# Designing a minibinder for a RES domain-containing protein

The target is a RES domain-containing protein from a Gammaproteobacteria bacterium.

Target sequence: MRVSRLAAAPFARSRKEAFSGQGGLQASARWHTAGRAVVYAAQSLSLAALEILVHLKQTNDLQPFRFFVAEIPEKFILMPPSYPARWQTEYRISRAFGDAWLKASERPVLRVPSLITPGEWNFLLNPLQRDFSLKWVIAGPSTYTFDHRLLEQS

Starting binder: MSRRERAIAPFEKYLSPDDLRELRKLSDRSLDFLAAFLQREGFRFDGGGLTDAEKRARLADLFHRFVRIYFQ

The predicted pose of the binder on its target:
Amino acid sequence: MRVSRLAAAPFARSRKEAFSGQGGLQASARWHTAGRAVVYAAQSLSLAALEILVHLKQTNDLQPFRFFVAEIPEKFILMPPSYPARWQTEYRISRAFGDAWLKASERPVLRVPSLITPGEWNFLLNPLQRDFSLKWVIAGPSTYTFDHRLLEQS
Amino acid sequence: MSRRERAIAPFEKYLSPDDLRELRKLSDRSLDFLAAFLQREGFRFDGGGLTDAEKRARLADLFHRFVRIYFQ
Repeated sequence: MRVSRLAAAPFARSRKEAFSGQGGLQASARWHTAGRAVVYAAQSLSLAALEILVHLKQTNDLQPFRFFVAEIPEKFILMPPSYPARWQTEYRISRAFGDAWLKASERPVLRVPSLITPGEWNFLLNPLQRDFSLKWVIAGPSTYTFDHRLLEQS
Repeated sequence: MSRRERAIAPFEKYLSPDDLRELRKLSDRSLDFLAAFLQREGFRFDGGGLTDAEKRARLADLFHRFVRIYFQ
């Protein structure tokens, strides 16, 4: 299964850095509480870009981004049949779900729903899980610059 | 006072306890990028005509957006 990671260039200078999970140690996101090594990727580069774009509306986009593509064997991807009620609106619930998955350390990848694009998927990668492999990364670092028309107000 | 302590000190008046705990997990390099981000957004701790309440609200918004952009 191919997934795309899009990350700010200063924190994505190499494949090792971009997939280190150091961002998860420093900050919480939807599916984890800070202090945990975890990597976020999306089913496509366009979804990964949209997930960032929603936060760029009032910021300068002069910072370049880097993207990577990983090919992950499906046997390493946990695909839960359902997700906890209210995960969309309560960070405590979605974070508890991801934190429990990280703690269990049973598989290196978890498929999770995208909030902003219903029916599409994001992926959490646990770089400390024993089956995780940087050999999955088949492309990147590649430069990605948001088209300025995406940030224009008209 | 260390360079790191000087970088964090202005936030202590304005950020919530939960946000301060997350701020304190940032690397020195991440703190430098946060400072640059605040400057580009026009935020000033020591001016800008904002009340303390307005600074708290603006800084909370900017901090949360910074972490979402750079640490997803």

All structures and binding changes here are computed predictions, not measurements.

## 1. S27V

Which way does the binder substitution S27V move predicted binding?

Sharply downward. Binder S27, in a loop, hydrogen-bonds to target Q26 through both backbone and side chain. The mutant has no reliable bound position, perhaps because valine lacks serine's hydroxyl. The starting design remains the baseline.

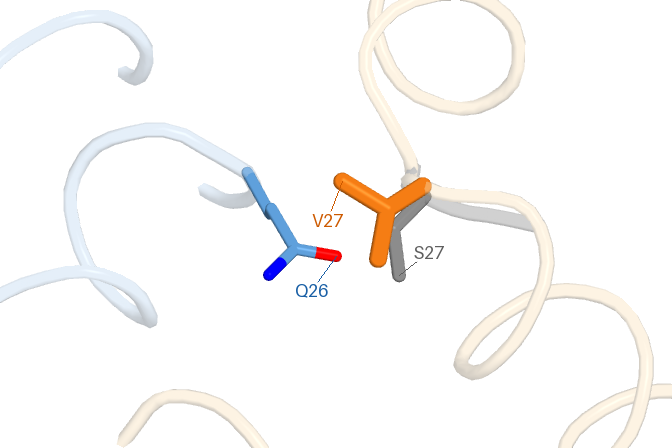
S27V overlaid on the baseline pose near target Q26, with the old side chain gray, the new one orange and the target blue. Dashes in these pictures mark polar contacts in a single prediction; only those that persist from model to model count as bonds in the text.

## 2. E22M and R68L

Do E22M and R68L compromise binding?

Yes, predicted binding suffers severely. Binder E22 in helix 2 hydrogen-bonds to target S28, and R68 in helix 4 rests against target H55. With both charged residues made hydrophobic, no convincing complex forms. Either substitution could be responsible, and neither is kept.

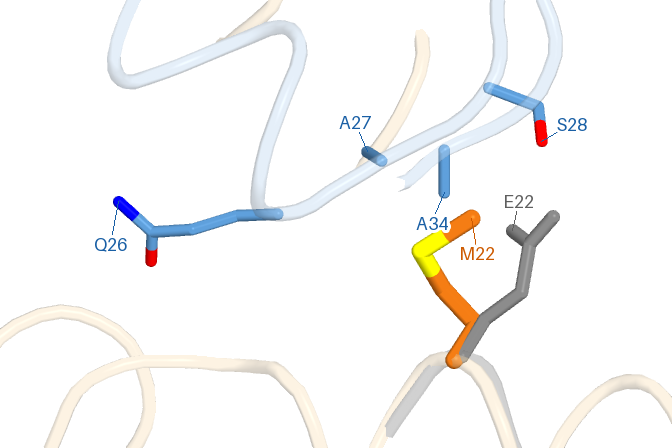
E22M overlaid on the baseline pose, with target Q26, A27, S28 and A34.

## 3. S27T, F37T and F71A

Do S27T, F37T and F71A improve complementarity with the target?

No, modelled binding worsens greatly, and the mutant cannot be placed reliably. Binder S27 bonds to target Q26, F37 in helix 3 has no steady partner, and F71 in helix 4 nestles among target F11, G23, Q26 and A27. Alanine may leave a gap there, though its effect is not isolated. The baseline stands.

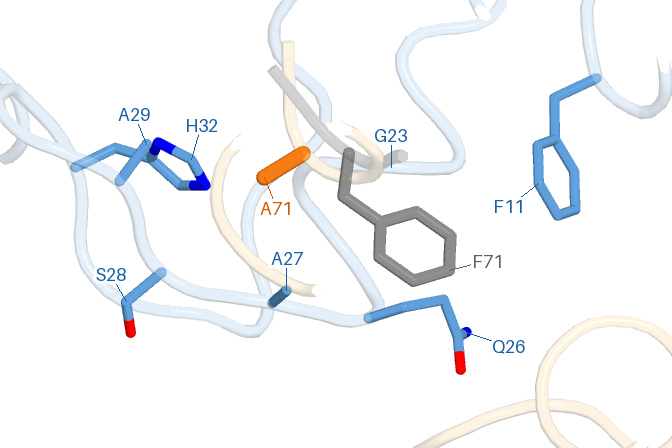
F71A among target F11, G23, Q26 and A27.

## 4. R65E

How would you describe the impact of R65E?

Strongly negative, by prediction. Binder R65 in helix 4 only grazes target H55 and K57, yet reversing its charge leaves no clear binding mode. Such light contacts do not explain so large a loss. Arginine stays.

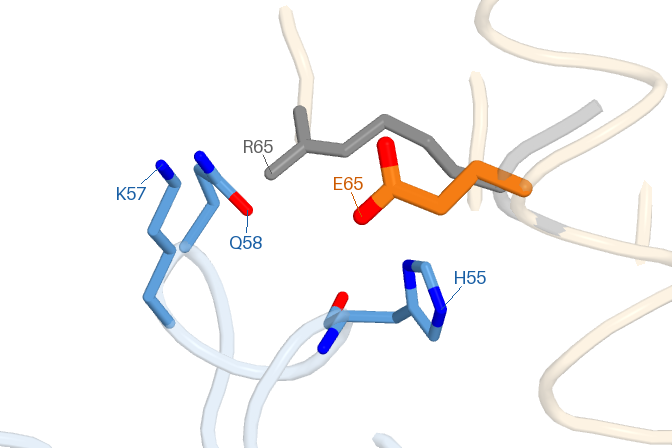
R65E beside target H55, K57 and Q58.

## 5. R65Y

Would ordering R65Y give me a better binder?

No, it is expected to be far worse. An uncharged aromatic ring near target H55 and K57 also leaves the binder's placement uncertain. Taken with R65E, this suggests that arginine's positive charge or flexible reach matters. The baseline is unchanged.

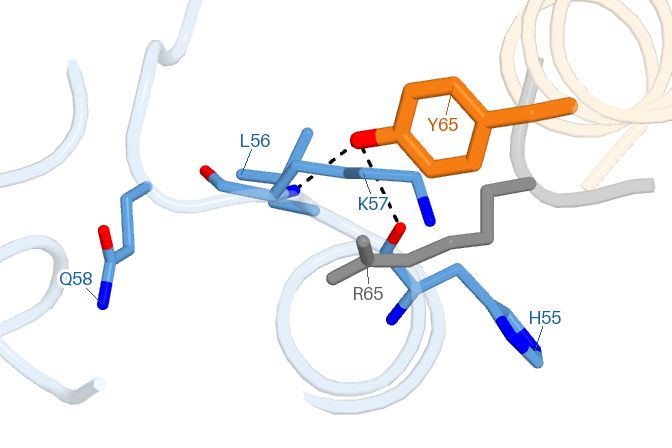
R65Y beside target H55, L56, K57 and Q58.

## 6. V67Y, I69V and Y70F

Could you check whether the V67Y, I69V and Y70F mutant beats the baseline?

It is a much poorer binder in the model, with no settled pose. In the baseline's helix 4, V67 touches target A27, I69 meets target H55, L56 and F65, and Y70 lies against target A8 and F11. Crowding from V67Y, looser packing from I69V or the hydroxyl lost in Y70F could each contribute. None is kept.

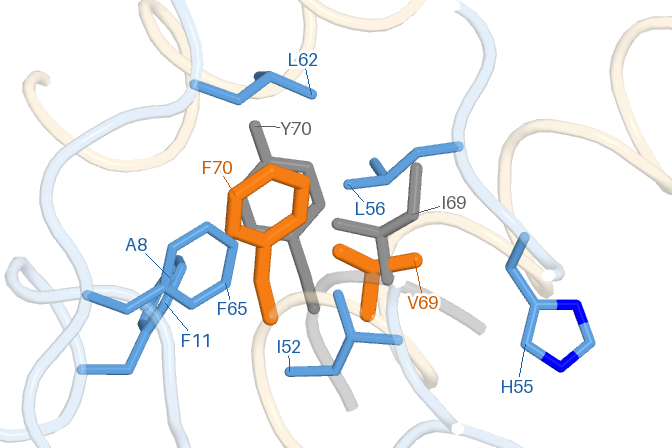
Y70F and I69V with target A8, F11, H55, L56 and F65.

## 7. Y70P and F71L

In which direction do Y70P and F71L shift binding?

Steeply downward, the model predicts, and no dependable complex emerges. Both original rings lie against target F11 and nearby residues. Proline lacks the backbone hydrogen-bond donor that a helix uses and may distort helix 4, but this mutant cannot separate the substitutions. The baseline holds.

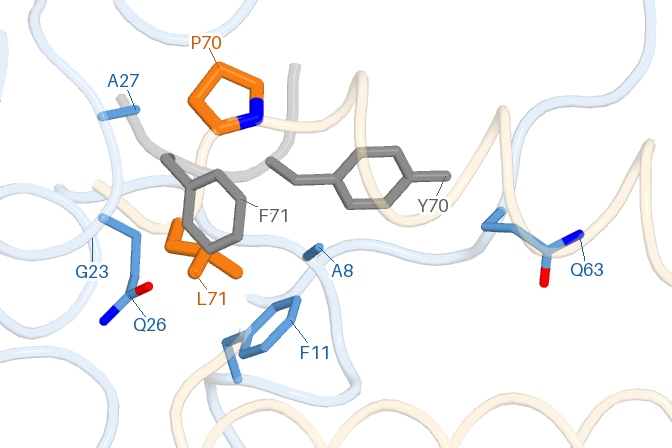
F71L and Y70P with target A8, F11, G23, Q26 and A27.

## 8. E22D

Does E22D compromise binding?

It doesn't; it strengthens predicted binding. Aspartate keeps the negative charge on a shorter side chain, giving up the hydrogen bond to target S28 and just brushing target Q26. These contacts do not account for the gain. The mutant becomes the baseline.

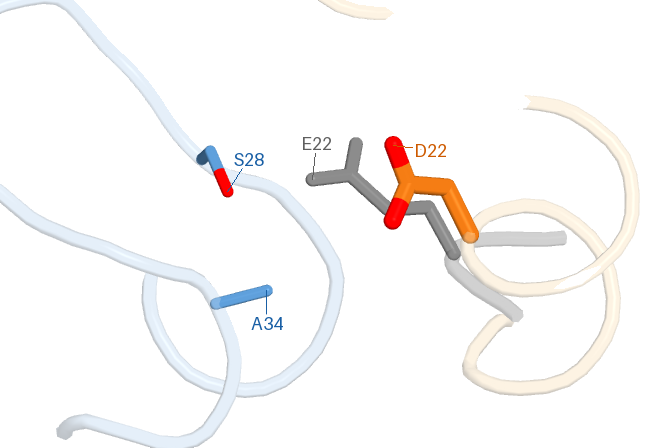
E22D near target S28 and A34.

## 9. L26F and Y70N

Do L26F and Y70N improve the fit at the interface?

Yes, predicted binding improves greatly. In the binder's loop, F26 presses against target Q26, which leucine only skims. The smaller, polar N70 keeps contact with target F11 but leaves target A8. Binder D22 also gains packing against target A27 and hydrogen bonds to target S28's backbone and side chain. A closer fit along this target loop may explain the gain. Both substitutions carry forward.

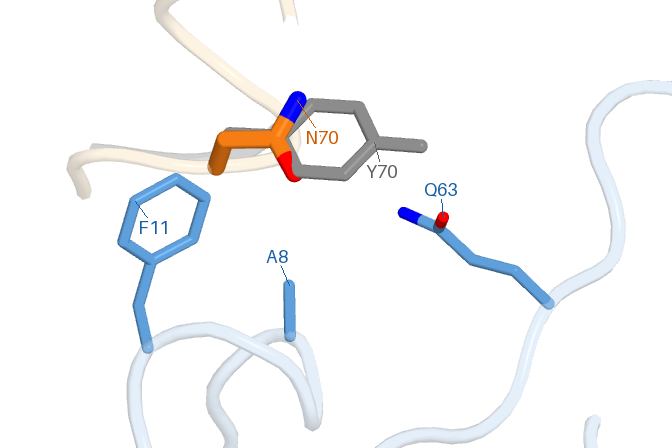
Y70N with target A8, F11 and Q63.

## 10. R68T and F71H

What impact do R68T and F71H have on binding?

Negative, according to the prediction. Binder T68 still touches target H55 and removes a positive charge near target R95, but loses arginine's hydrogen bond to target Y91. The more polar H71 retains target G23, Q26 and A27 while losing F11. Those losses plausibly outweigh any relief from repulsion, and the baseline stays.

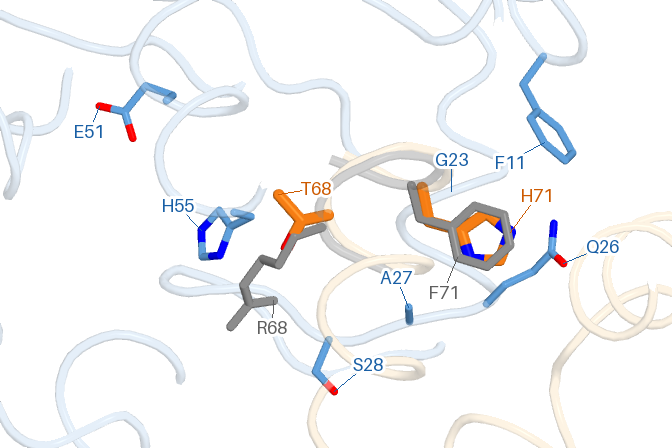
F71H and R68T with target F11, G23, Q26, A27 and H55.

## 11. D61G, I69V and F71E

Would a mutant with D61G, I69V and F71E be a better one to order?

No, it is predicted to bind far worse and finds no clear position on the target. Binder D61 forms a salt bridge with target K57, which glycine cannot make. I69V shortens a side chain facing target L56 and F65, while F71E puts a charge where a ring meets target F11. Any of these might hurt, and all are dropped.

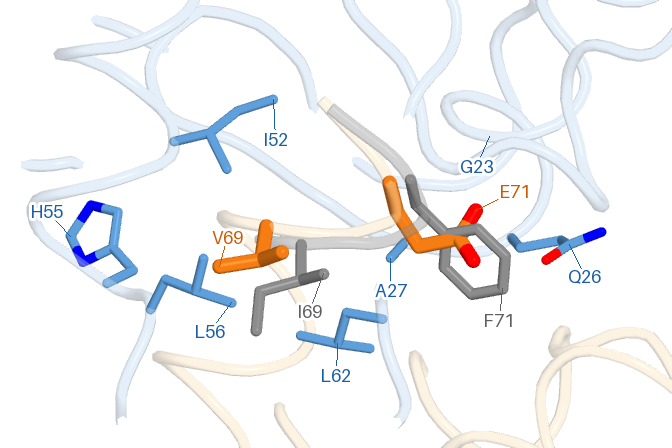
F71E and I69V with target G23, Q26, A27, H55 and L56.

## 12. S27T, E41Q and F71L

Could you help me judge whether the S27T, E41Q and F71L mutant outperforms the baseline?

It is the better binder by prediction, and becomes the baseline. Binder T27 keeps only the backbone hydrogen bond to target Q26, and L71 still meets target F11 and Q26. In helix 3, E41Q trades a hydrogen bond to target Q58 for one to target T59's backbone, and removes a negative charge near target D61.

Target D61 switches its salt bridge from binder R65 to R40 and gains contact with binder F37. Binder R65 now bonds to target H55's backbone, while its packing against target K57 and binder D61's salt bridge disappear. Reduced repulsion may help, though no substitution is isolated. S27T and F71L are evidently tolerated here, despite appearing in earlier losing combinations.

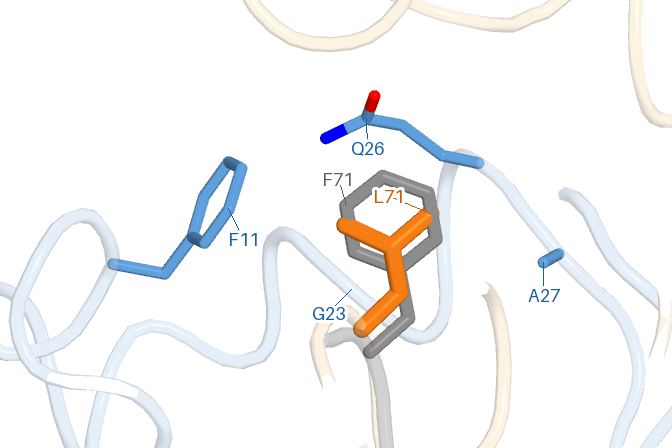
F71L with target F11, G23, Q26 and A27.

## 13. R40K

Does R40K move binding up or down?

Neither, to any clear degree in the model. Lysine in helix 3 preserves the salt bridge to target D61 and adds a backbone hydrogen bond to target N60. Either positive side chain seems to serve, and the baseline keeps R40.

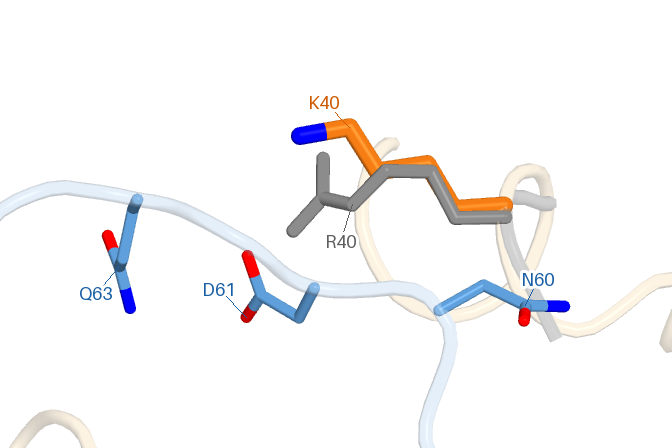
R40K beside target N60, D61 and Q63.

## 14. R29F, Q41N and Q72M

Is binding compromised by R29F, Q41N and Q72M?

No, predicted binding is about the same. Binder F29 replaces a hydrogen bond to target P10's backbone with packing against target P10 and F11. Binder N41 bonds to the backbone of target N60 instead of T59. Terminal M72 keeps its backbone bond to target R5 and spreads onto target G23, A27 and H32, while binder L71 loses target Q26. Gains and losses may cancel, and the baseline stays.

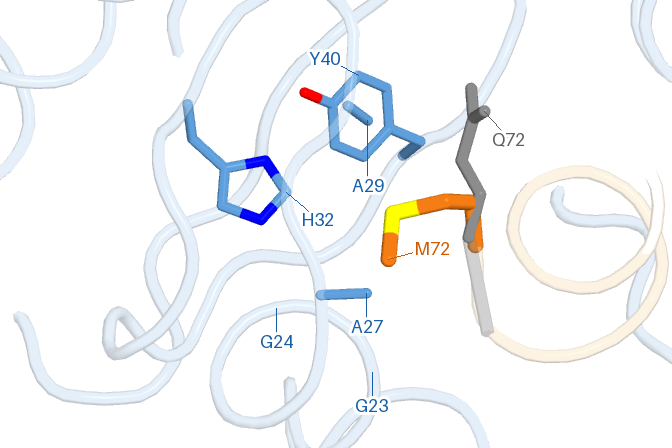
Q72M with target G23, A27, A29, H32 and Y40.

## 15. K25L, F33L and F37K

Do K25L, F33L and F37K make the surfaces more complementary?

No, computed binding worsens. Binder L25 retains lysine's contacts with target Q26 and A34, and K37 forms a salt bridge with target D61. However, the smaller L33 loses target P10, and binder R65 loses its hydrogen bonds to the backbone of target H55 and K57. The new charge pairing apparently cannot compensate, and the mutant is set aside.

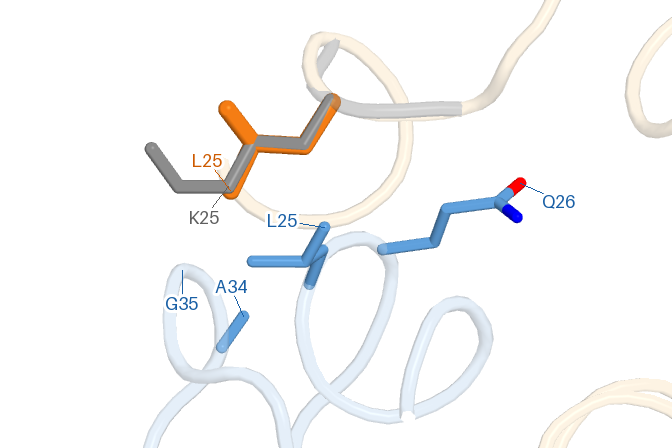
K25L with target L25, Q26, A34 and G35.

## 16. K25A and N70T

How would you describe the effect of K25A and N70T?

Strongly negative, the model suggests. Binder A25 no longer reaches target A34, although T70 touches target A8 as well as F11. Despite new contacts elsewhere, binder D22 loses its hydrogen bond to target S28's side chain, and R65 again loses its bonds to the target backbone. The damage may therefore be partly indirect. Neither substitution is kept.

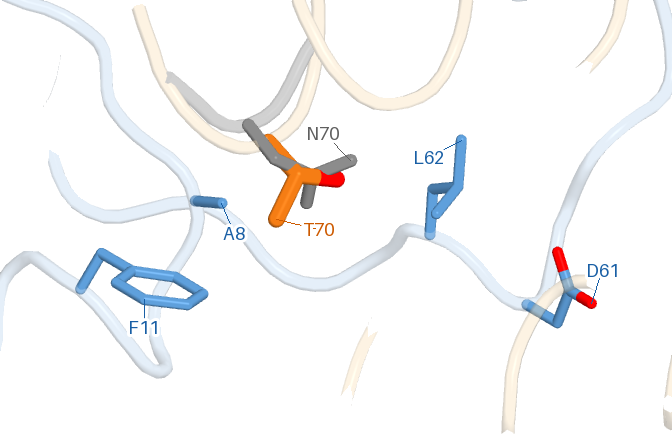
N70T with target A8, F11, D61 and L62.

## What does this target want from a binder?

The best predicted design is mutant 12, which ranks far above the start and carries E22D, L26F, S27T, E41Q, Y70N and F71L.

Its sequence: MSRRERAIAPFEKYLSPDDLRDLRKFTDRSLDFLAAFLQRQGFRFDGGGLTDAEKRARLADLFHRFVRINLQ

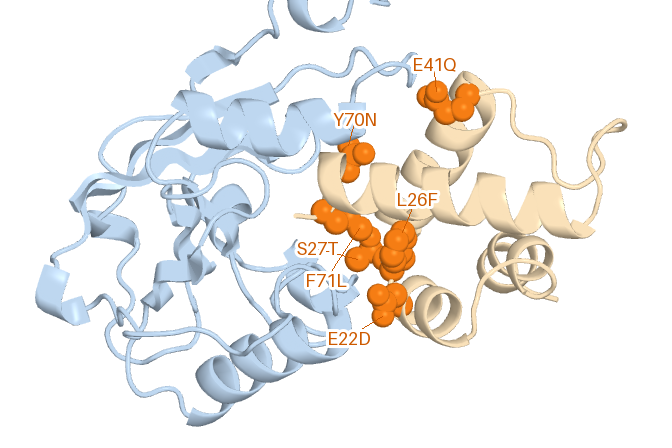
The final complex, with the target pale blue, the binder pale orange and side chains that differ from the start as orange spheres.

The predictions favor surrounding target Q26 with a long side chain at binder position 25, an aromatic ring at 26 and small hydroxyl-bearing residues at 27 and 30, while aspartate at 22 bonds to target S28. Target F11 is covered by binder F33, N70 and a sizeable hydrophobic residue at 71. Near target D61, the favored binder has a positive charge at 40 and a neutral amide at 41. Binder R65, R68 and I69 hold the region around target H55.

The predictions argue most directly against valine at binder position 27 and glutamate or tyrosine at 65. Evidence from combined substitutions also cautions against proline in helix 4, a tiny or polar residue at 71, and smaller side chains at 25, 33, 68 or 69.